# Fitting a minibinder to the helical face of Csm2

How does a small protein grip a surface where greasy side chains sit among charged ones? That is the problem posed by this largely helical site on the CRISPR system Cms protein Csm2, where leucine, phenylalanine, methionine and tyrosine lie alongside acidic and basic residues. Covering hydrocarbon is generally favorable, but stripping water from a charge is costly unless the charge finds a partner.

Every structure described here is a computed model, and every effect on binding is predicted from those models rather than measured.

The target sequence: MSNGGLPKIVFWADEKAEMINPDLFSTVAEAWAKKIKEVGKIAKDKNKISQIRKFYDEVLLFSDRVKNEDQFKKMLPYLKMLNAKAAYADGRNHITKEFKDFIQDCVSLVNTKKDFDIFVKFFEAFMGFYRYYDELFDRRMRR

The starting binder, 63 residues long: MLSPEEAVRAEGLRMKNLGKPEEEAVMAAISVVDELYDEPGADYTSAEIRELYRIFFAVYDAN

A model of the two together, with the target as the first chain:
Amino acid sequence: MSNGGLPKIVFWADEKAEMINPDLFSTVAEAWAKKIKEVGKIAKDKNKISQIRKFYDEVLLFSDRVKNEDQFKKMLPYLKMLNAKAAYADGRNHITKEFKDFIQDCVSLVNTKKDFDIFVKFFEAFMGFYRYYDELFDRRMRR
Amino acid sequence: MLSPEEAVRAEGLRMKNLGKPEEEAVMAAISVVDELYDEPGADYTSAEIRELYRIFFAVYDAN
Repeated sequence: MSNGGLPKIVFWADEKAEMINPDLFSTVAEAWAKKIKEVGKIAKDKNKISQIRKFYDEVLLFSDRVKNEDQFKKMLPYLKMLNAKAAYADGRNHITKEFKDFIQDCVSLVNTKKDFDIFVKFFEAFMGFYRYYDELFDRRMRR
Repeated sequence: MLSPEEAVRAEGLRMKNLGKPEEEAVMAAISVVDELYDEPGADYTSAEIRELYRIFFAVYDAN
């Protein structure tokens, strides 16, 4: 019997060696994307891709504009405001706790520009799987 | 009343003219776009939002 639940989000397999978790952009990203889409459909169609993508587009904007560690340090408090935005969206019933937890877990791991660059790539992988499951579940539900 | 494009151009110019640093300009861009699409249930496309950010920074970055 496999263990249920979501895999732990860990960016580094070995941070000193700059080795990224080999499952991060695959197994981990897919598991979270599938779960977040599943619970959203059950909860009266929360976690719509438009709501999820708004968070991703903001992260991309930070990534596009922040070039170095000094800028990253200045940006970090504003990046952490994603936690407040997620809490607000959850309170307005647009997203579920699972997506709020996704944001909070990821943001909690971001302390350096290197961490942020991994977060951007992880979110990109997540969005790829999220689009796949969004299309898959729409086909099932429309039938 | 300003169109969404006019609103982001105005805010981008304001940030540029005030000499605001990058992180403040990013937050201003997010804020003006949020105000344009502030209804929580409103549908919007990623392409539309990204284009508004592009317009903001085209003005902010201009020499």

The binder meets Csm2 mainly through its second and third helices. Each design makes one or two replacements in the parent sequence, meaning the best so far, and they are carried forward only if the design improves on it.

## Design 1: p.Tyr53Lys

Given p.Tyr53Lys, predicted binding to the target drops sharply. The binder's Tyr53, in helix 3, rests against target Leu61. Lysine still reaches that leucine and adds a hydrogen bond to the backbone of target Asp57. A thin, flexible, charged chain is probably a poorer cover for leucine than a broad ring, and the new bond does not compensate.

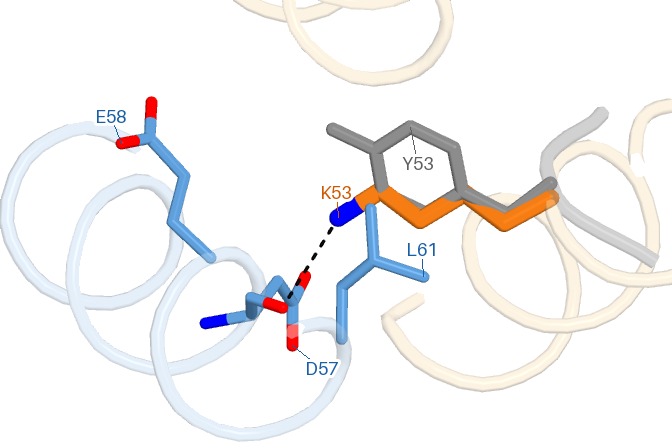
The p.Tyr53Lys replacement, with the old side chain in gray, the new one in orange, and target Asp57, Glu58 and Leu61 in blue. Dashes in these pictures mark polar contacts in a single prediction; the description keeps to bonds found in a majority of the models.

## Design 2: p.Glu23Asn

The sequence containing p.Glu23Asn is predicted to bind the target more tightly. In helix 2, the binder's Glu23 lies against target Met75 and Tyr78 with no salt bridge. Asparagine lets go of the methionine but stays against the tyrosine and hydrogen-bonds to it. Removing a charge from these mostly nonpolar surroundings plausibly helps.

Other contacts shift too: binder Asp38 gains a hydrogen bond to target Gln51, and binder Arg50 a salt bridge to target Asp64, while some packing on target Phe62 and Arg65 is lost. This design becomes the parent sequence.

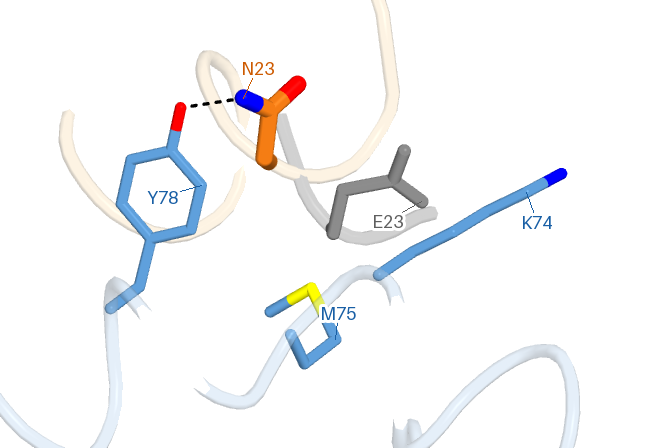
The p.Glu23Asn replacement beside target Lys74, Met75 and Tyr78.

## Design 3: p.Glu22Asp

Under p.Glu22Asp, modelled binding is worse. Either acid at this helix 2 position forms a salt bridge with target Arg65, but aspartate is one methylene shorter. Keeping the bridge may tug the binder out of place, which would fit the losses farther along the helix: binder Tyr37 parts from target Asp57, and binder Asp38 from target Gln51.

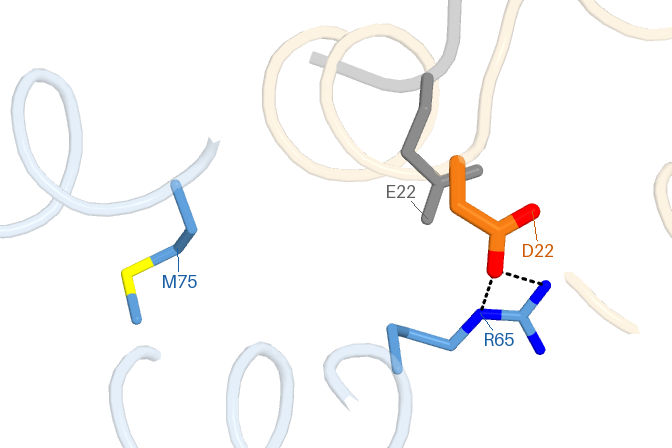
The p.Glu22Asp replacement with target Arg65 and Met75.

## Design 4: p.Ile55Met

If p.Ile55Met is applied, binding is expected to stay about flat. Neither side chain at this helix 3 position makes a lasting contact with Csm2, so exchanging one hydrophobic residue for another likely matters little to the interface. The parent sequence keeps isoleucine.

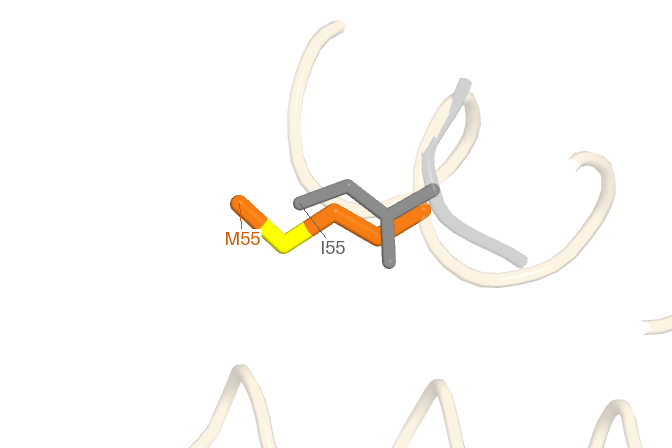
The p.Ile55Met replacement, with no target residue near enough to draw.

## Design 5: p.Asp38Glu

The prediction for p.Asp38Glu places it far below the parent sequence. The binder's Asp38, in helix 2, hydrogen-bonds to target Gln51, whereas glutamate only grazes target Lys54. The salt bridge from binder Arg50 to target Asp64 also disappears. Since the charge is unchanged, the likely trouble is reach: polar contacts depend on placing a group precisely.

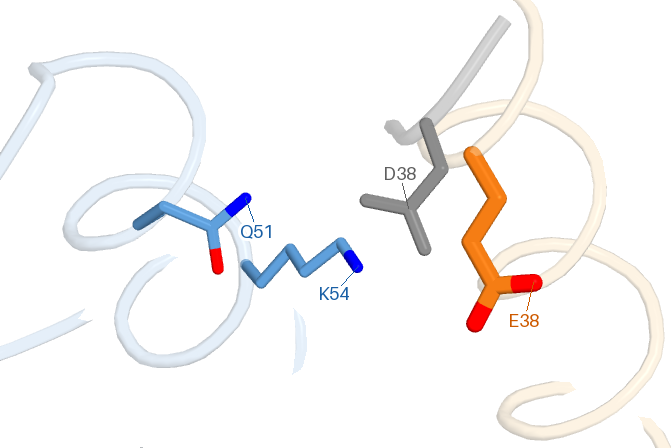
The p.Asp38Glu replacement near target Gln51 and Lys54.

## Design 6: p.Glu22Gln and p.Tyr37Arg

Given p.Glu22Gln and p.Tyr37Arg, both in helix 2, predicted binding drops. Glutamine trades the salt bridge with target Arg65 for hydrogen bonding and packing with the same residue. The binder's Tyr37 lies against target Lys54 and Asp57 and hydrogen-bonds to the latter. Arginine turns that bond into a salt bridge but brings positive charge close to target Arg53. Either the lost charge pair or the new repulsion could be responsible.

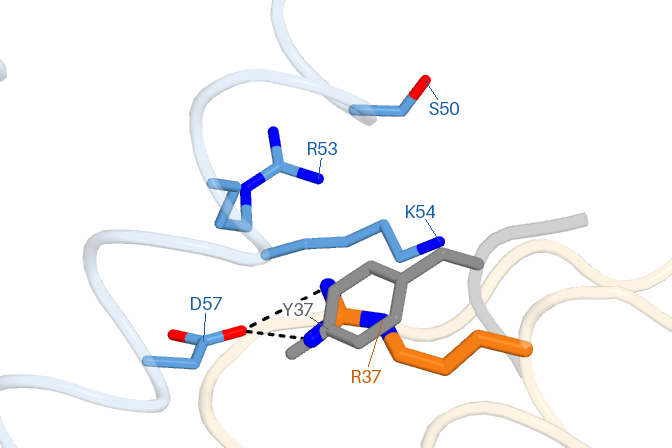
The p.Tyr37Arg replacement among target Ser50, Arg53, Lys54 and Asp57.

## Design 7: p.Tyr37Arg and p.Phe57Tyr

The sequence containing p.Tyr37Arg and p.Phe57Tyr is predicted to bind more loosely. The new arginine again pairs with target Asp57. In helix 3, the binder's Phe57 touches target Leu61 and Arg65, but tyrosine keeps only the Arg65 contact, perhaps because its hydroxyl shifts the ring. Both designs carrying arginine at position 37 fall behind, which casts suspicion on it, though neither tests it alone.

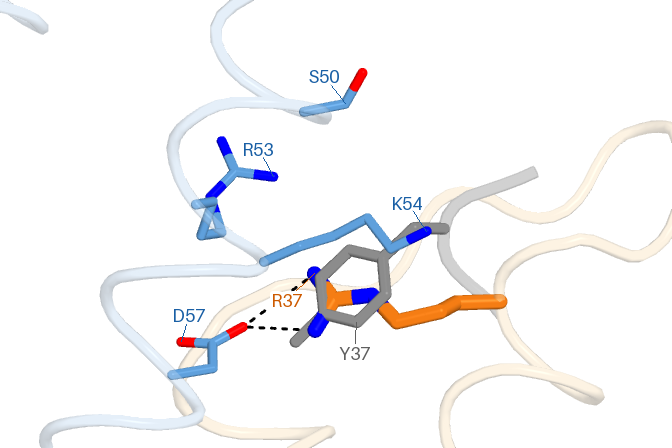
The p.Tyr37Arg replacement in this design, with target Ser50, Arg53, Lys54 and Asp57.

## Design 8: p.Asp38Tyr and p.Tyr53Glu

Under p.Asp38Tyr and p.Tyr53Glu, computed binding is far worse. The model cannot place this binder reliably, so there are no new contacts to read. In helix 2, a bulky ring replaces the acid that bonds to target Gln51. In helix 3, an acid replaces the ring covering target Leu61. Both positions have already been sensitive to single replacements, and either could account for the decline.

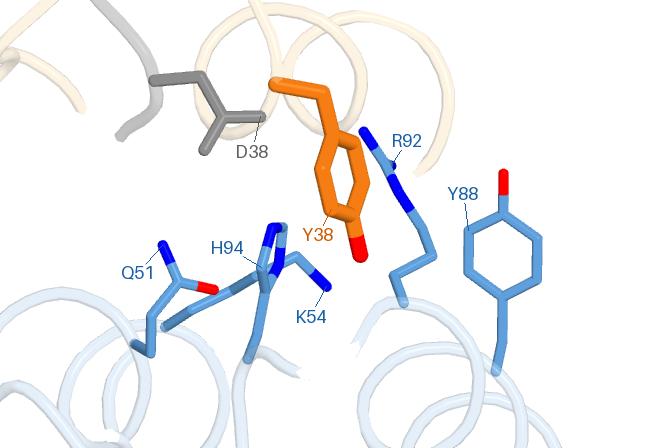
The p.Asp38Tyr replacement with target Gln51, Lys54, Tyr88, Arg92 and His94.

## Design 9: p.Val26Ile

If p.Val26Ile is applied, predicted binding stays roughly level. The binder's Val26, in helix 2, nestles against target Leu61, Phe62 and Met75. Isoleucine keeps these neighbors and also reaches target Arg65. There seems to be room for another carbon but little reward for it, so valine stays.

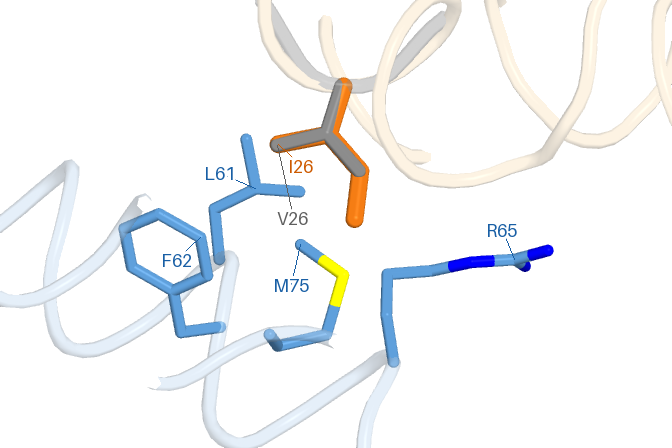
The p.Val26Ile replacement against target Leu61, Phe62, Arg65 and Met75.

## Design 10: p.Tyr37His

Modelling p.Tyr37His against the target puts it far below the parent sequence. Histidine at this helix 2 position still touches target Lys54, but loses tyrosine's packing and hydrogen bond with target Asp57. The binder's polar links to target Gln51 and Asp64 go as well. The smaller ring probably cannot span the distance that tyrosine covers with its hydroxyl.

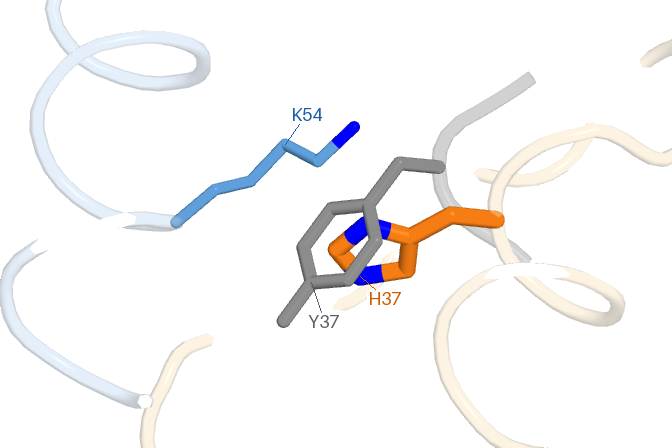
The p.Tyr37His replacement beside target Lys54, with the old binder laid onto the new pose.

## Design 11: p.Glu22Asp and p.Ile30Thr

Given p.Glu22Asp and p.Ile30Thr, both in helix 2, computed binding falls. Aspartate keeps the salt bridge to target Arg65. The binder's Ile30 sits against target Glu58 and Leu61, while the smaller, polar threonine gives up the leucine and hydrogen-bonds to target Lys85. Losing that packing may hurt, but p.Glu22Asp is unfavorable by itself, so threonine's share is uncertain.

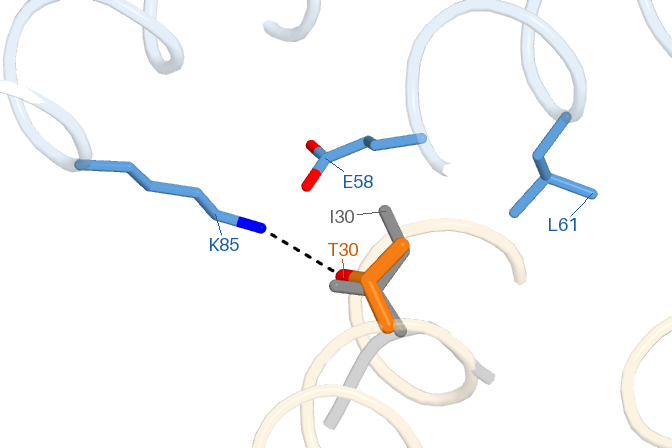
The p.Ile30Thr replacement with target Glu58, Leu61 and Lys85.

## Design 12: p.Val26Asp and p.Ser46Ala

The sequence containing p.Val26Asp and p.Ser46Ala is expected to bind far more loosely. No dependable arrangement of the complex emerges, leaving only the old contacts as a guide. Aspartate puts a charge where helix 2 faces the hydrophobic target residues Leu61, Phe62 and Met75. Alanine removes the hydroxyl from the binder's Ser46, a helix 3 residue that hydrogen-bonds to target Asp57. Both are plausible costs, and this design cannot separate them.

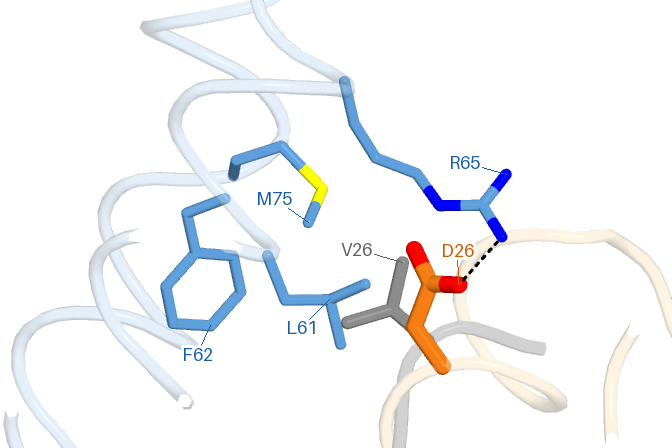
The p.Val26Asp replacement with target Leu61, Phe62, Arg65 and Met75.

## Design 13: p.Phe57Ile

Under p.Phe57Ile, predicted binding is much worse. The binder's Phe57 stretches from helix 3 across target Leu61 and Arg65, while isoleucine touches only the arginine. Binder Val26 also slips away from target Met75. Being hydrophobic is apparently not enough here. As with the earlier tyrosine, the leucine contact vanishes, suggesting that phenylalanine's particular shape matters.

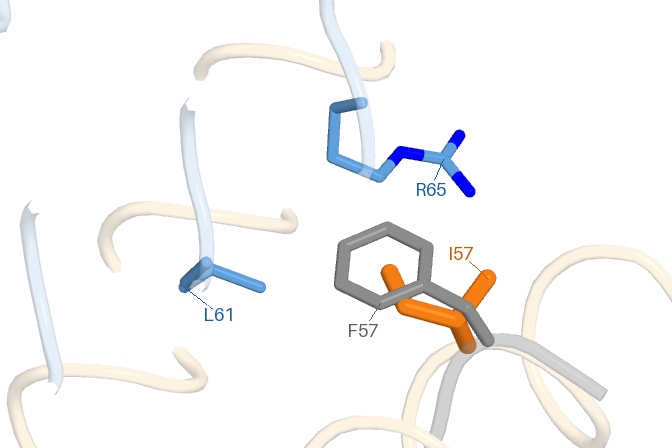
The p.Phe57Ile replacement near target Leu61 and Arg65.

## Design 14: p.Asn23Met

If p.Asn23Met is applied, binding is predicted to go up. The binder's Asn23 engages only target Tyr78. Methionine gives up the hydrogen bond but keeps the packing and extends it to target Phe62, Lys74 and Met75. Along helix 2, binder Met27 and Ile30 also settle against target Phe62.

The progression from glutamate to asparagine to methionine suggests that this patch prefers a neutral side chain, especially a long, nonpolar one. This design becomes the parent sequence.

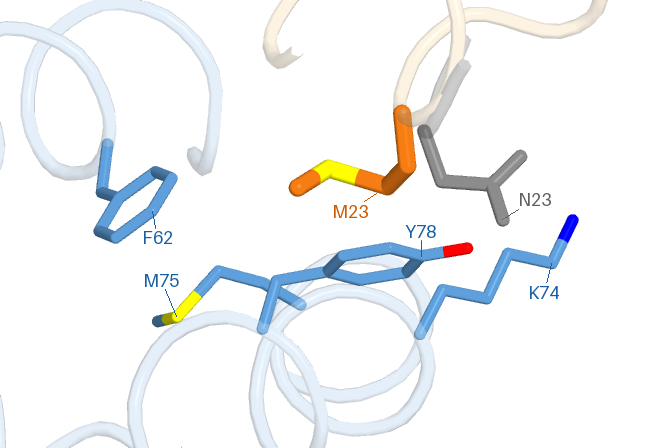
The p.Asn23Met replacement among target Phe62, Lys74, Met75 and Tyr78.

## Design 15: p.Ile30Met and p.Ser46Thr

The prediction for p.Ile30Met with p.Ser46Thr places the pair above the parent sequence. In helix 2, methionine meets the same target residues as isoleucine (Glu58, Leu61 and Phe62), though its flexible chain may fit them more comfortably. In helix 3, threonine keeps serine's hydrogen bond to target Asp57 and now leans on that residue instead of target Arg53. Meanwhile, binder Asp34 switches its salt bridge from target Lys85 to Lys54. Neither replacement can be credited alone, and both enter the parent sequence.

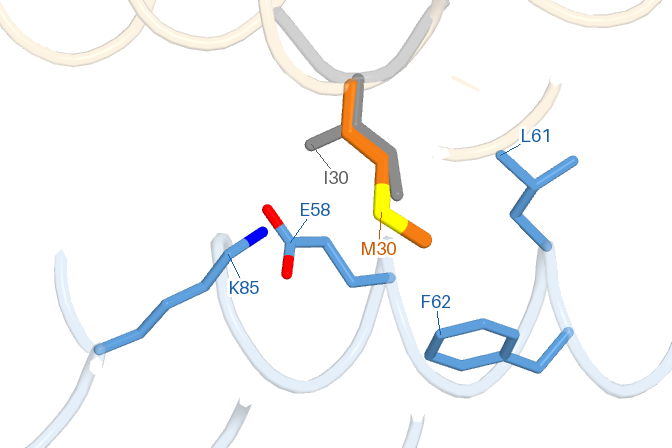
The p.Ile30Met replacement with target Glu58, Leu61, Phe62 and Lys85.

## Design 16: p.Thr45Asp

Given p.Thr45Asp, modelled binding drops steeply. In the binder loop before helix 3, both threonine and aspartate merely brush target Arg53, so the added charge earns no salt bridge. Nearby, binder Ala42 and Tyr44 gain hydrogen bonds to the target, while binder Tyr37 loses its packing on target Lys54 and its bond to target Asp57. A rearranged loop may be to blame, but the replaced residue's own contacts do not explain so large a fall.

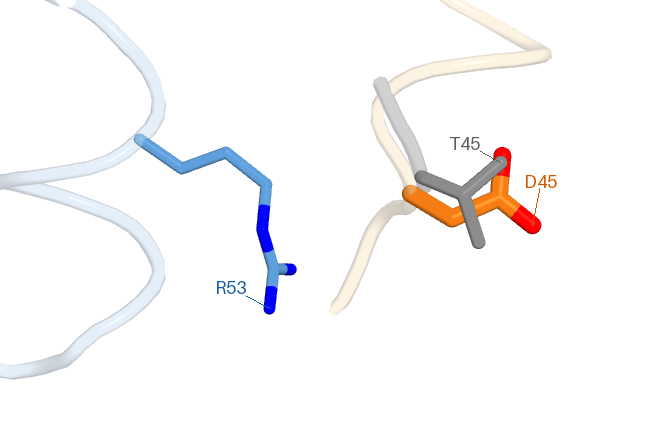
The p.Thr45Asp replacement near target Arg53.

## Design 17: p.Val26Phe

The sequence containing p.Val26Phe is predicted to bind much more weakly, and its position on the target is uncertain. In the parent sequence, this helix 2 valine fits against target Leu61, Phe62 and Arg65. Isoleucine is tolerated here in an earlier design, but a rigid aromatic ring probably exceeds the available space.

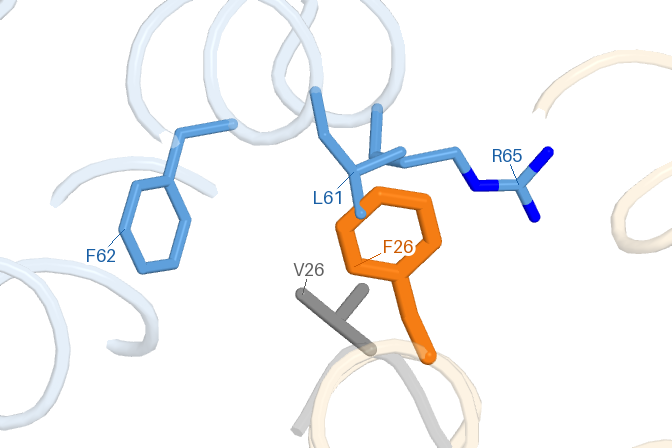
The p.Val26Phe variant laid onto the earlier design's pose, with target Leu61, Phe62 and Arg65.

## Design 18: p.Tyr44Ile

Under p.Tyr44Ile, expected binding is worse. This binder loop residue hydrogen-bonds to target Arg53 through its backbone, and isoleucine does the same. The differences lie elsewhere: binder Pro40 moves against target Lys48 and His94, binder Asp38 pairs with target Lys54, and binder Tyr37 loses its hold on target Lys54 and Asp57. The effect seems indirect, perhaps because the branched side chain favors a different loop shape.

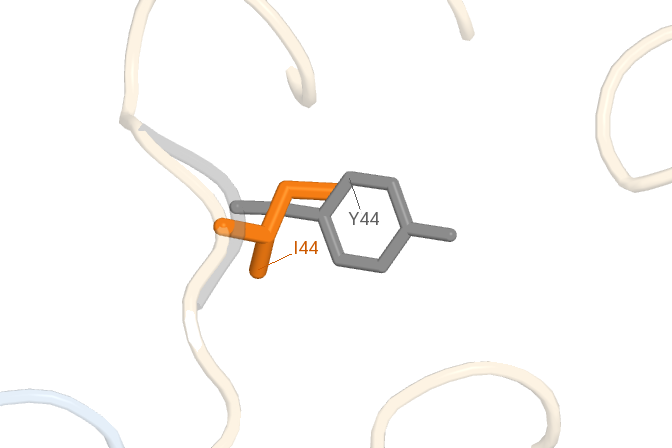
The p.Tyr44Ile replacement, with no target residue close enough to show.

## The resulting binder

The best sequence overall is design 15, predicted to bind far better than the start. Its net changes are p.Glu23Met (reached by way of asparagine), p.Ile30Met and p.Ser46Thr, and its interface is modelled with confidence.

The final sequence: MLSPEEAVRAEGLRMKNLGKPEMEAVMAAMSVVDELYDEPGADYTTAEIRELYRIFFAVYDAN

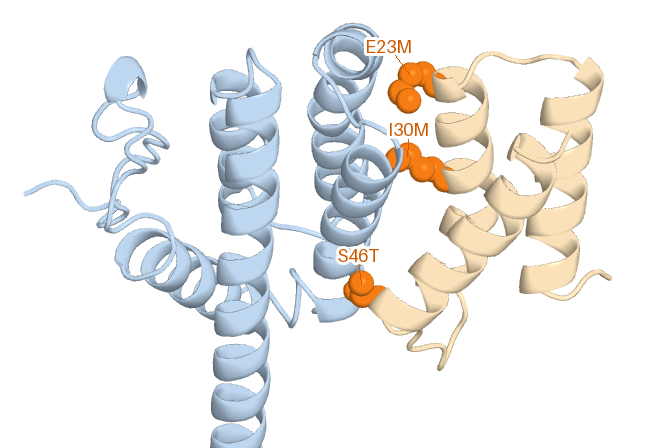
The whole final complex, with the target in pale blue, the binder in pale orange, and side chains that differ from the start as orange spheres.

## What Csm2 wants from a binder

The predictions favor a well-fitted hydrophobic cover over target Leu61, Phe62, Met75, Tyr78 and Met81. On the binder's helix 2, that means a long nonpolar side chain at position 23, a compact valine or isoleucine at 26, and further packing from Met27 and Met30. On helix 3, the binder's Tyr53 and Phe57 lay their rings against target Leu61.

Around this core, the models favor polar groups with suitable reach. Binder Glu22 pairs with target Arg65, position 38 does better with aspartate than glutamate, and binder Tyr37 and Thr46 hydrogen-bond to target Asp57. The gain from Thr46 and Met30 is seen only for the pair. Salt bridges from binder Asp34, Arg50 and Asp61 complete the rim, though no replacement tests them.

The predictions argue against charges facing the hydrophobic patch, a large ring at binder position 26, and loop changes at 44 or 45 that dislodge the binder's Tyr37. They also discourage swapping one acid for the other at binder positions 22 and 38, where a single methylene is enough to weaken predicted binding.